# A nanobody on the helices of RADIALIS-like 3

The surface I want to show you belongs to Protein RADIALIS-like 3 from Arabidopsis thaliana. Our nanobody covered a mostly helical face, where leucine, isoleucine, valine and aromatic side chains lay among charged and polar ones.

Here is the target: MASNSMSSSASWTRKENKLFERALATYDQDTPDRWHNVARAVGGKSAEEVRRHYELLIRDVNDIESGRYPHPNYRSNGNNH

And here is the starting nanobody: EVQLVESGGGLVQPGRSLTLSCAASGFESPLSRKGWYRQAPGKQRELVAAIIVGKTYYADSVKGRFTISRDNAKNSIYLQMNSLRPEDTALYYCAIGEIRFINGRWAIEYKYWGQGTQVTVSS

In silico complex, binder last:
């Protein structure tokens, strides 16, 4: 039994995110059924939910890659170490 | 071990074109961000272009002039640089990062860098 909140998660579990990552690598073109295919691969998420998750991915990656925003989950004192 | 090999740099006149190539080996992740960074003397390293899941990103200074592309079968990425300007002079680095969802946010968990290829645009 996973104790890492998979059964009690309000949003995205680790397993769902792994499936999402693999599905994005497979369905990498903006076709009319892209988000339907991604949602089917993830399971338990709608096409709208996976599209919003992708939009969050793009936003977060851009913030990190700019080098202007700290990574919120592992930085203790900012950009320099 | 992961290896990134850049090629295609050189000395060119303003207005000319160059194509940079980056071949990756020893790296495979379901989700990665691949891209080009550059560092000019006396300046901070900056993102030039990146590609992830079919979406491309460009620095404002290169939009319309540079194009990133990839060949997944060869595990390679390319940067087509057109209409080169003296301010594009820099050491250009290929980079690959692993992308993971951690604590409610997407993060780059690790990043691999090449040694760089010099581009010099002389007026």
């Amino acid at each position: 039994m996973a104790s890492n909140s998979m059964s009690s998660s309000a949003s995205w579990t680790r397993k769902e995110n792994k499936l999402f990552e693999r599905a994005l690598a497979t369905y990498d073109q903006d076709t009319p059924d892209r988000w339907h295919n991604v949602a089917r691969a993830v399971g338990g998420k709608s096409a709208e939910e996976v599209r919003r998750h992708y939009e969050l991915l793009i936003r977060d990656v851009n913030d990190i890659e700019s080098g202007r925003y700290p990574h919120p989950n592992y930085r203790s004192n900012g950009n320099n170490h | 071990e992961v290896q990134l090999v850049e090629s295609g740099g050189g000395l060119v006149q303003p207005g000319r074109s160059l194509t940079l190539s980056c071949a990756a080996s020893g790296f495979e992740s379901p989700l990665s961000r691949k891209g080009w960074y550059r560092q000019a003397p006396g300046k901070q390293r900056e993102l030039v272009a990146a590609i992830i899941v079919g979406k491309t990103y460009y620095a404002d200074s290169v939009k319309g002039r540079f194009t990133i592309s990839r060949d997944n079968a060869k595990n390679s990425i390319y940067l087509q640089m057109n209409s080169l300007r003296p301010e594009d002079t820099a050491l250009y680095y290929c980079a690959i990062g692993e992308i993971r969802f951690i604590n409610g946010r997407w993060a780059i968990e690790y990043k691999y860098w090449g040694q760089g290829t010099q581009v010099t645009v002389s007026s």

Nothing here was measured: the structures and the binding outcomes are all computed predictions. Residues are numbered sequentially along each chain, without an antibody numbering scheme. A script chose the mutations and made each mutant from the best design so far.

## CDR1 and CDR2 against the helices

We begin in the binder's CDR1 with Pro30Val. The way I read the prediction, it was a loss for binding. Proline had rested against the target's Glu21 and Arg22, whereas valine only grazed those residues and Ala25, and the binder shifted. I suspect that proline's rigid ring helped shape the loop for this helix. The starting design stayed.

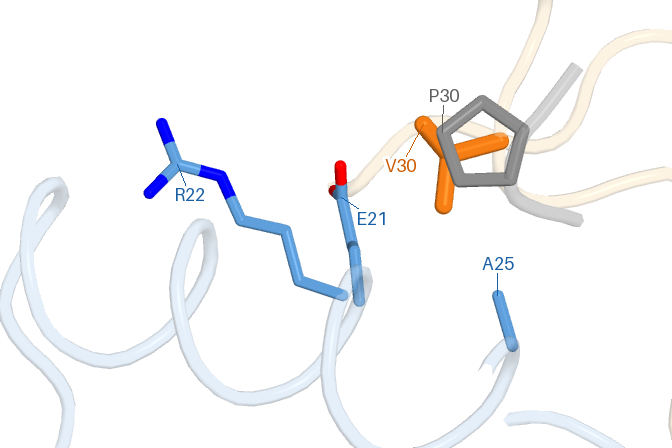
Pro30Val beside target Glu21, Arg22 and Ala25, with the old side chain in gray, the new one in orange and the target's residues in blue. Only one of the repeated predictions is pictured each time, with dashes for its possible hydrogen bonds; the text goes by what most predictions agree on, which may be fewer bonds.

Arg33Leu, also in CDR1, strengthened predicted binding to the target. Arginine had formed a salt bridge with target Glu65. Leucine gave that up but still lay against Glu65 and also reached target Val61, while the binder's framework Leu47 came against Glu65. An exposed salt bridge competes with water, so covering the nonpolar valine may have been worth more. This mutation was carried forward.

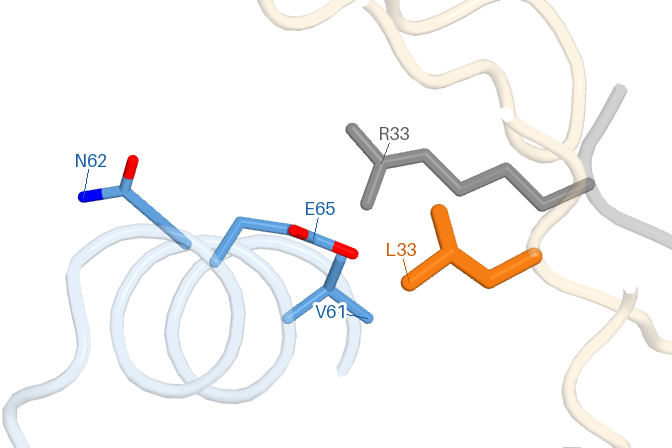
Arg33Leu with target Val61, Asn62 and Glu65.

Against the best design so far, the CDR2 pair Val53Phe and Gly54Asn was predicted to make a far poorer binder. Valine had touched target Leu24, and phenylalanine added Asp28, Tyr54 and Leu57. Asparagine brushed the target's loop around Asp28, where glycine had had no stable partner. But the binder moved, and its Pro30, Leu31 and Leu33 all lost contacts. Added bulk may have levered CDR1 away, though I cannot blame either mutation alone.

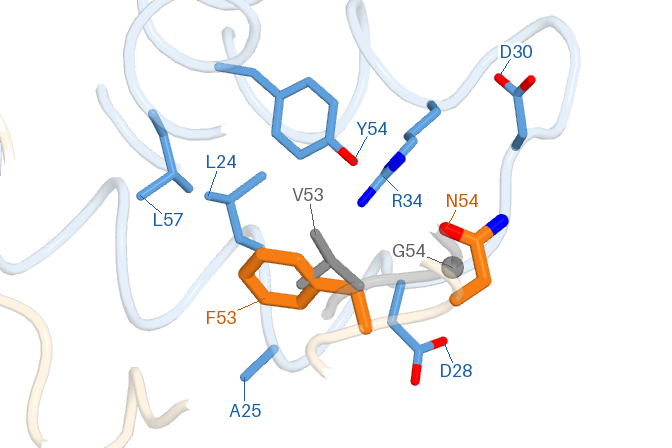
Val53Phe and Gly54Asn among target residues including Leu24, Asp28, Tyr54 and Leu57.

## CDR3 and the far end of the target helix

With Ile108Ser in place in CDR3, the modelled binder fell far short of the best design so far. Isoleucine had nestled against target Ile64, while serine only skimmed Ile64, His71 and Arg75. The pose changed, and binder Pro30 left target Glu21 and Arg22. A small hydroxyl side chain was probably a poor substitute in this hydrophobic pairing.

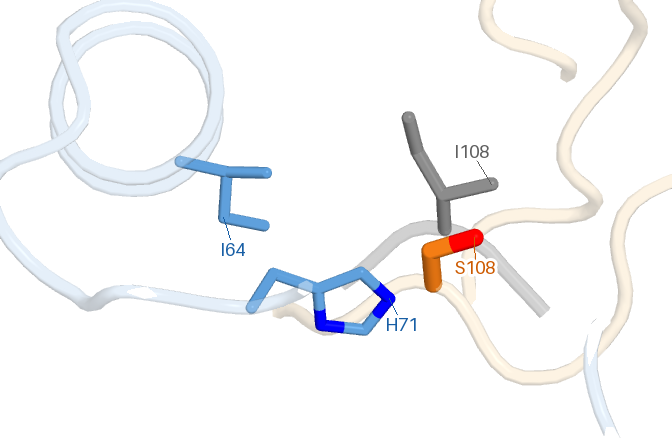
Ile108Ser with target Ile64 and His71.

Under Glu109Thr, next door, the predicted interface became neither stronger nor weaker. Glutamate had made glancing contact with target Asn73, Tyr74 and Arg75, and threonine was just as loosely placed near Tyr74 and Asn80. Neither side chain seemed to contribute much, and the glutamate stayed.

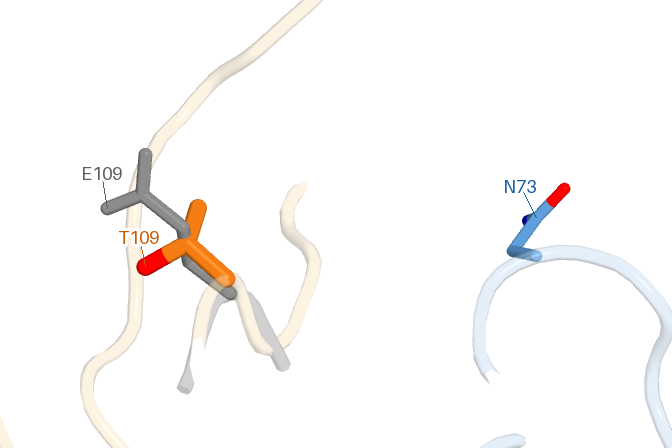
Glu109Thr near target Asn73.

## The aromatic side chains and their neighbours

Now take Tyr57Phe in CDR2, which I read as a slight gain in predicted binding. Both rings lay against target Val61 and Asn62, so the local contacts did not explain the difference. As the pose adjusted, binder Leu31 reached target Leu24, binder Phe101 reached target Trp12, and binder Ile108 reached target Val61, while some other contacts lapsed. The hydroxyl appeared dispensable, and Tyr57Phe joined Arg33Leu in the best design so far.

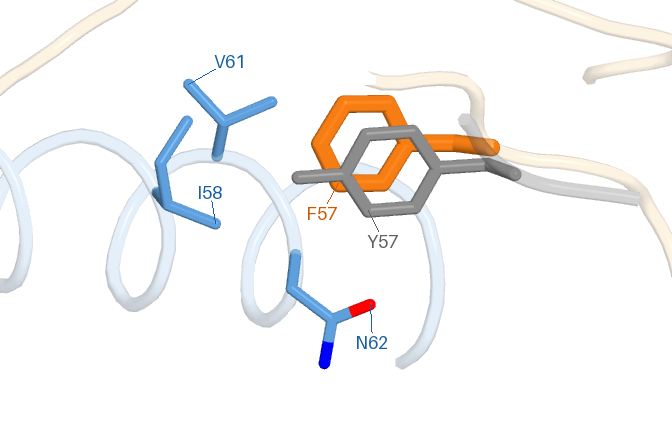
Tyr57Phe with target Ile58, Val61 and Asn62.

Trp106Tyr, in CDR3, weakened computed binding to the target. Tryptophan had spread across target Phe20, His53, Leu56, Leu57 and Asp60, with a backbone hydrogen bond to Asp60. Tyrosine kept most of this and added hydrogen bonds to target Asn17 and His53, but it lost Phe20. My inference is that the new polar bonds could not repay the loss of the larger ring's nonpolar coverage.

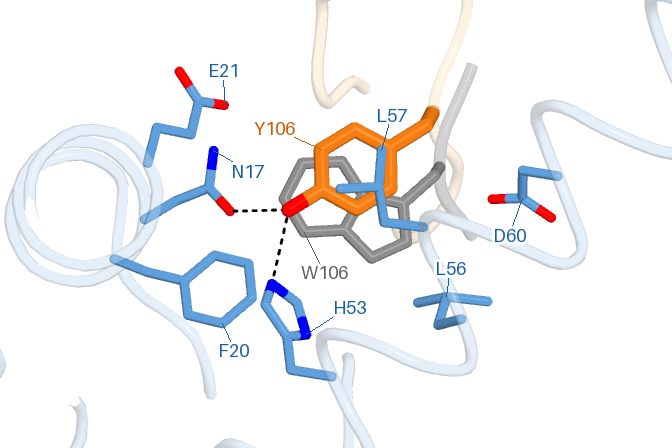
Trp106Tyr among target residues including Asn17, Phe20, His53 and Asp60.

Compared with the best design so far, Ile108Pro was predicted to leave the nanobody a much poorer binder. Isoleucine by now touched both Val61 and Ile64 of the target. Proline kept Ile64 and gained a backbone hydrogen bond to target Tyr74, but lost Val61 as the binder shifted. Proline is nonpolar, so taken together with the serine result, this suggested a need for reach and a suitable backbone shape as well as hydrophobicity.

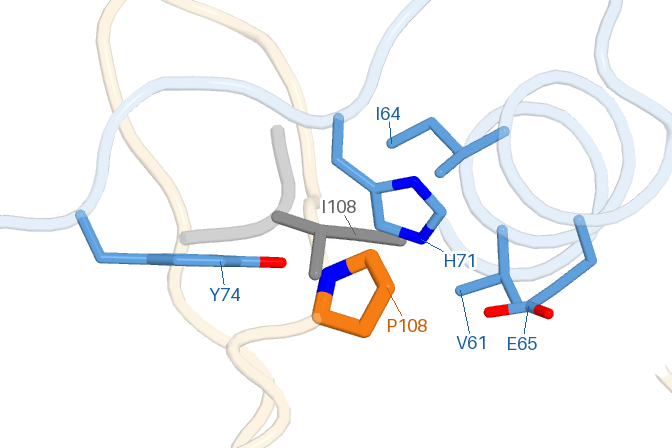
Ile108Pro with target Val61, Ile64, Glu65, His71 and Tyr74.

With Tyr110Ala in CDR3, the binder appeared in the prediction to match the best design so far. Tyrosine's hydrogen bond to target Glu65 disappeared, and in a shifted pose alanine met target Arg75. Either that bond was worth little or new contacts, including those from the binder's N-terminus to target Asn77, made up for it. The tyrosine was retained.

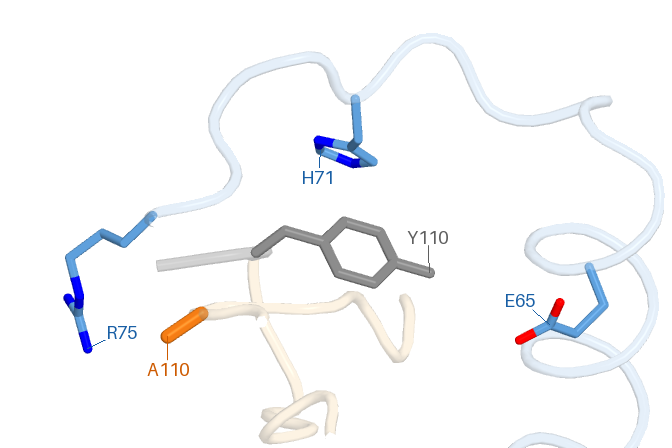
Tyr110Ala with target Glu65, His71 and Arg75.

Under Phe101Tyr, in the same loop, the computed interface stayed about as strong as before. Phenylalanine had contacted target Trp12, Asn17, His53 and Leu56, and tyrosine held only Asn17 and His53. Contacts gained as the binder moved, such as its Leu31 against target Leu57, may have offset the smaller footprint. The mutation was not adopted.

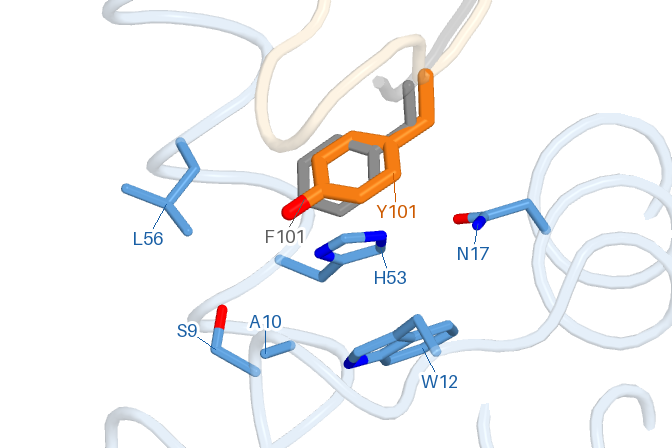
Phe101Tyr among target residues including Trp12, Asn17, His53 and Leu56.

Then came Trp106Val, and as I see it, the prediction was a loss for binding. Valine preserved the backbone hydrogen bond to target Asp60 and still touched Leu57 and Asp60, but it no longer reached Phe20, His53 or Leu56. Both smaller replacements had now lost target Phe20 and fared worse, which pointed to the breadth of the indole ring as the useful feature.

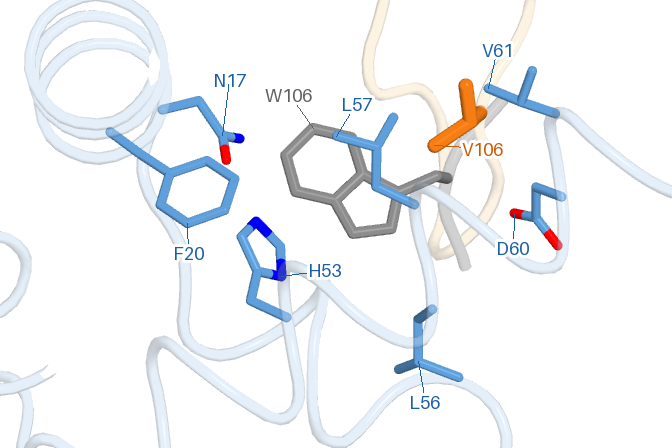
Trp106Val among target residues including Phe20, His53, Leu56, Leu57 and Asp60.

Phe57Trp, back in CDR2, left predicted binding essentially unchanged. Tryptophan kept phenylalanine's contacts with target Val61 and Asn62, added Ile58, and hydrogen-bonded to Asn62. Meanwhile the pose shifted, and binder Pro30, Leu31 and Phe101 each lost a partner. Local gains seemed to be cancelled across the interface, so phenylalanine remained.

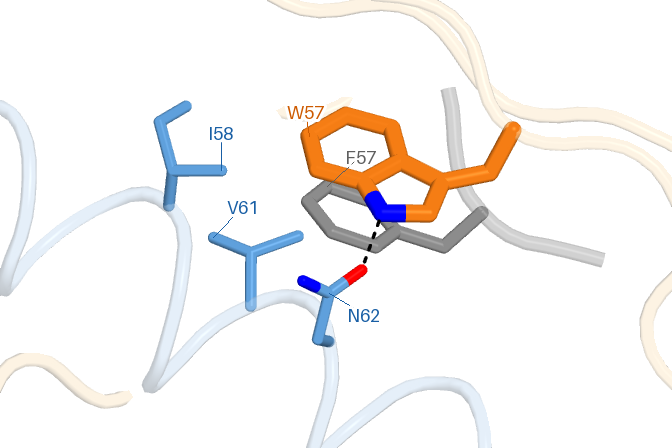
Phe57Trp with target Ile58, Val61 and Asn62.

## Around target Glu21, Asp28 and Glu65

Set against the best design so far, Pro30Tyr was predicted to give a poorer binder. Tyrosine touched target Arg22 just as proline had, but the binder repositioned and its Leu31 came off target Leu24. With valine and tyrosine both unfavorable, proline's backbone constraint remained my likeliest explanation.

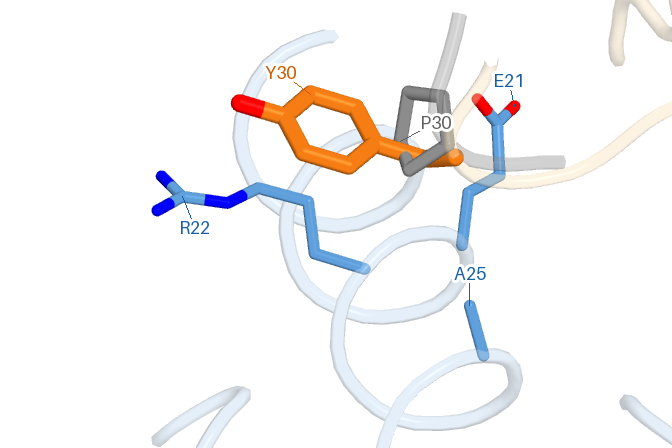
Pro30Tyr beside target Glu21, Arg22 and Ala25.

With Leu33Tyr in CDR1 and Gly54Asn in CDR2, the modelled binder underperformed the best design so far. Tyrosine kept leucine's partners, target Val61 and Glu65. Asparagine, unlike glycine, formed hydrogen bonds, to the target's Asp28 backbone and to its Tyr54. Yet in the shifted pose binder Phe57 lost target Val61, and binder Pro30 and Phe101 lost contacts too. The larger ring may have crowded the area around Val61, but this mutant did not separate the two mutations.

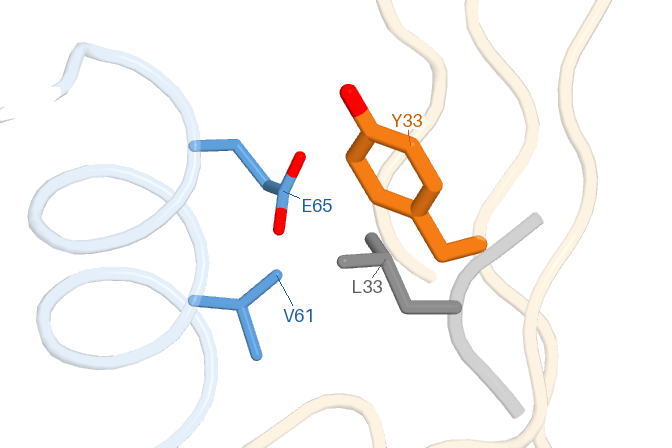
Leu33Tyr with target Val61 and Glu65.

Under Lys55Ser, in CDR2, the predicted interface became weaker. Lysine had leaned on target Ile58, and serine exchanged that for a hydrogen bond to target Tyr54. Remember that lysine carries its charge at the end of a hydrocarbon chain. That nonpolar stretch was plausibly what suited the isoleucine, and a hydroxyl would be a poor replacement.

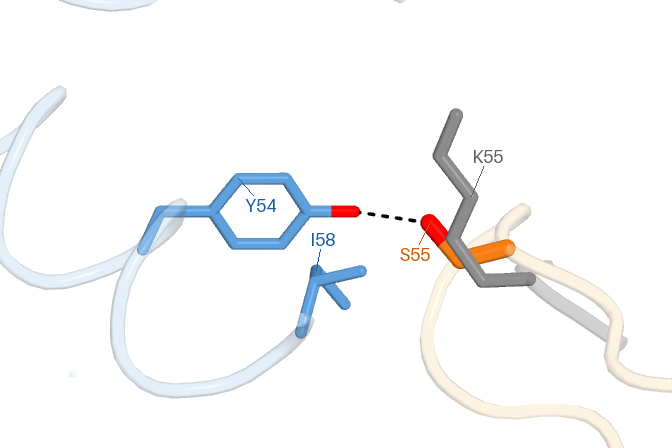
Lys55Ser with target Tyr54 and Ile58.

On my reading, Leu31Asn in CDR1 was a loss for computed binding. Leucine had lain against target Glu21 and Leu24. Asparagine stayed on Glu21 and hydrogen-bonded to its backbone, but let go of Leu24. The binder also moved, taking its Pro30 off target Arg22 and its Leu33 off target Val61 and Glu65. The leucine may therefore have helped seat the whole loop.

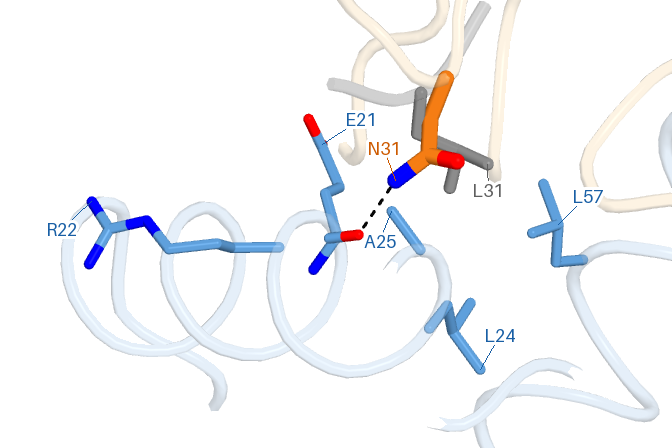
Leu31Asn among target Glu21, Arg22, Leu24, Ala25 and Leu57.

Gly54Asn and Lys55Ala, made together in CDR2, strengthened predicted binding. Where glycine had made no lasting contact, asparagine hydrogen-bonded to the backbone of target Asp28. Alanine kept the contact with target Ile58 that lysine had made and serine had lost. The pose shifted, but contacts elsewhere survived. Asn54 had also appeared in two poorer mutants, and neither mutation was tested alone, so the credit belongs to the pair. Both were carried forward.

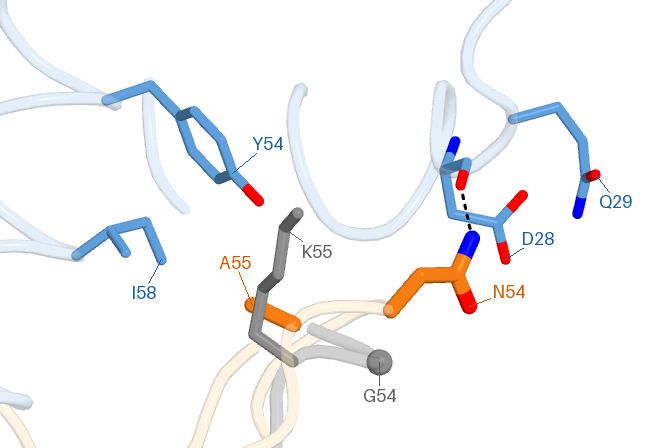
Gly54Asn and Lys55Ala with target Asp28, Gln29, Tyr54 and Ile58.

Against this new best design so far, Tyr110Lys in CDR3 was predicted to leave binding about the same. Tyrosine's hydrogen bond to target Glu65 was lost, and lysine found no consistent partner, even though its charge could have complemented the glutamate. As with alanine, the bond seemed expendable. The mutation was not kept.

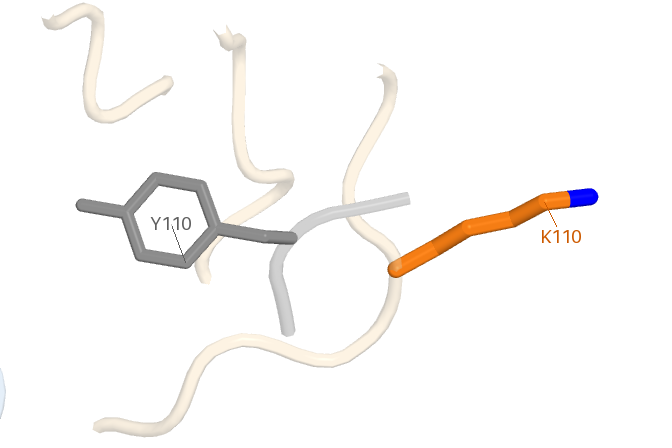
Tyr110Lys, with the old binder laid onto the new pose and no target residue close enough to be drawn.

## The whole interface

The best design overall carried Arg33Leu, Gly54Asn, Lys55Ala and Tyr57Phe. It was predicted to bind far better than the starting nanobody, and its interface was modelled with confidence.

Here is its sequence: EVQLVESGGGLVQPGRSLTLSCAASGFESPLSLKGWYRQAPGKQRELVAAIIVNATFYADSVKGRFTISRDNAKNSIYLQMNSLRPEDTALYYCAIGEIRFINGRWAIEYKYWGQGTQVTVSS

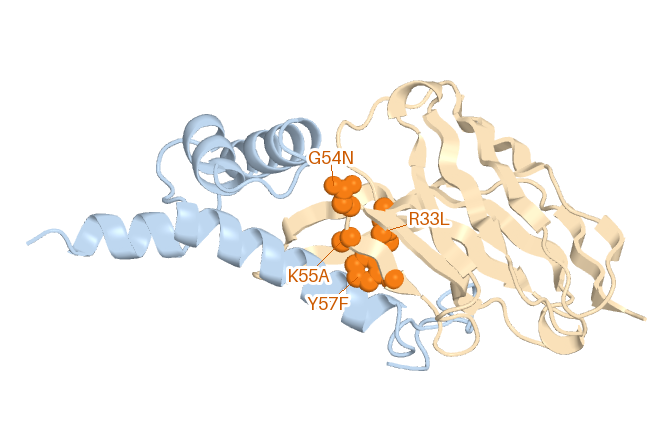
The whole final complex, with the target in pale blue, the binder in pale orange and the side chains that differ from the start as orange spheres.

So what did this target want from a binder? The predictions favored nonpolar coverage of its helices. In CDR3, that meant a broad tryptophan at 106, reaching from target Phe20 to Asp60, and isoleucine at 108 against target Val61 and Ile64. In CDR1, they favored proline at 30, leucine at 31 beside target Leu24, and leucine over arginine at 33.

In CDR2, they favored asparagine at 54 together with alanine at 55, which bonded to the target's Asp28 backbone while keeping contact with its Ile58. At binder position 57, phenylalanine slightly surpassed tyrosine, and tryptophan did about as well as phenylalanine. Binder position 101 accepted either phenylalanine or tyrosine, and 109 and 110 tolerated the replacements tried.

The predictions argued against shrinking binder Trp106, replacing Pro30 and, above all among the single mutations, putting serine or proline at 108. Larger rings at 33 and 53 deserve caution, though each was tested only alongside Gly54Asn. And at binder positions 31, 55 and 106, a new hydrogen bond that came at the cost of a hydrophobic contact left predicted binding weaker every time.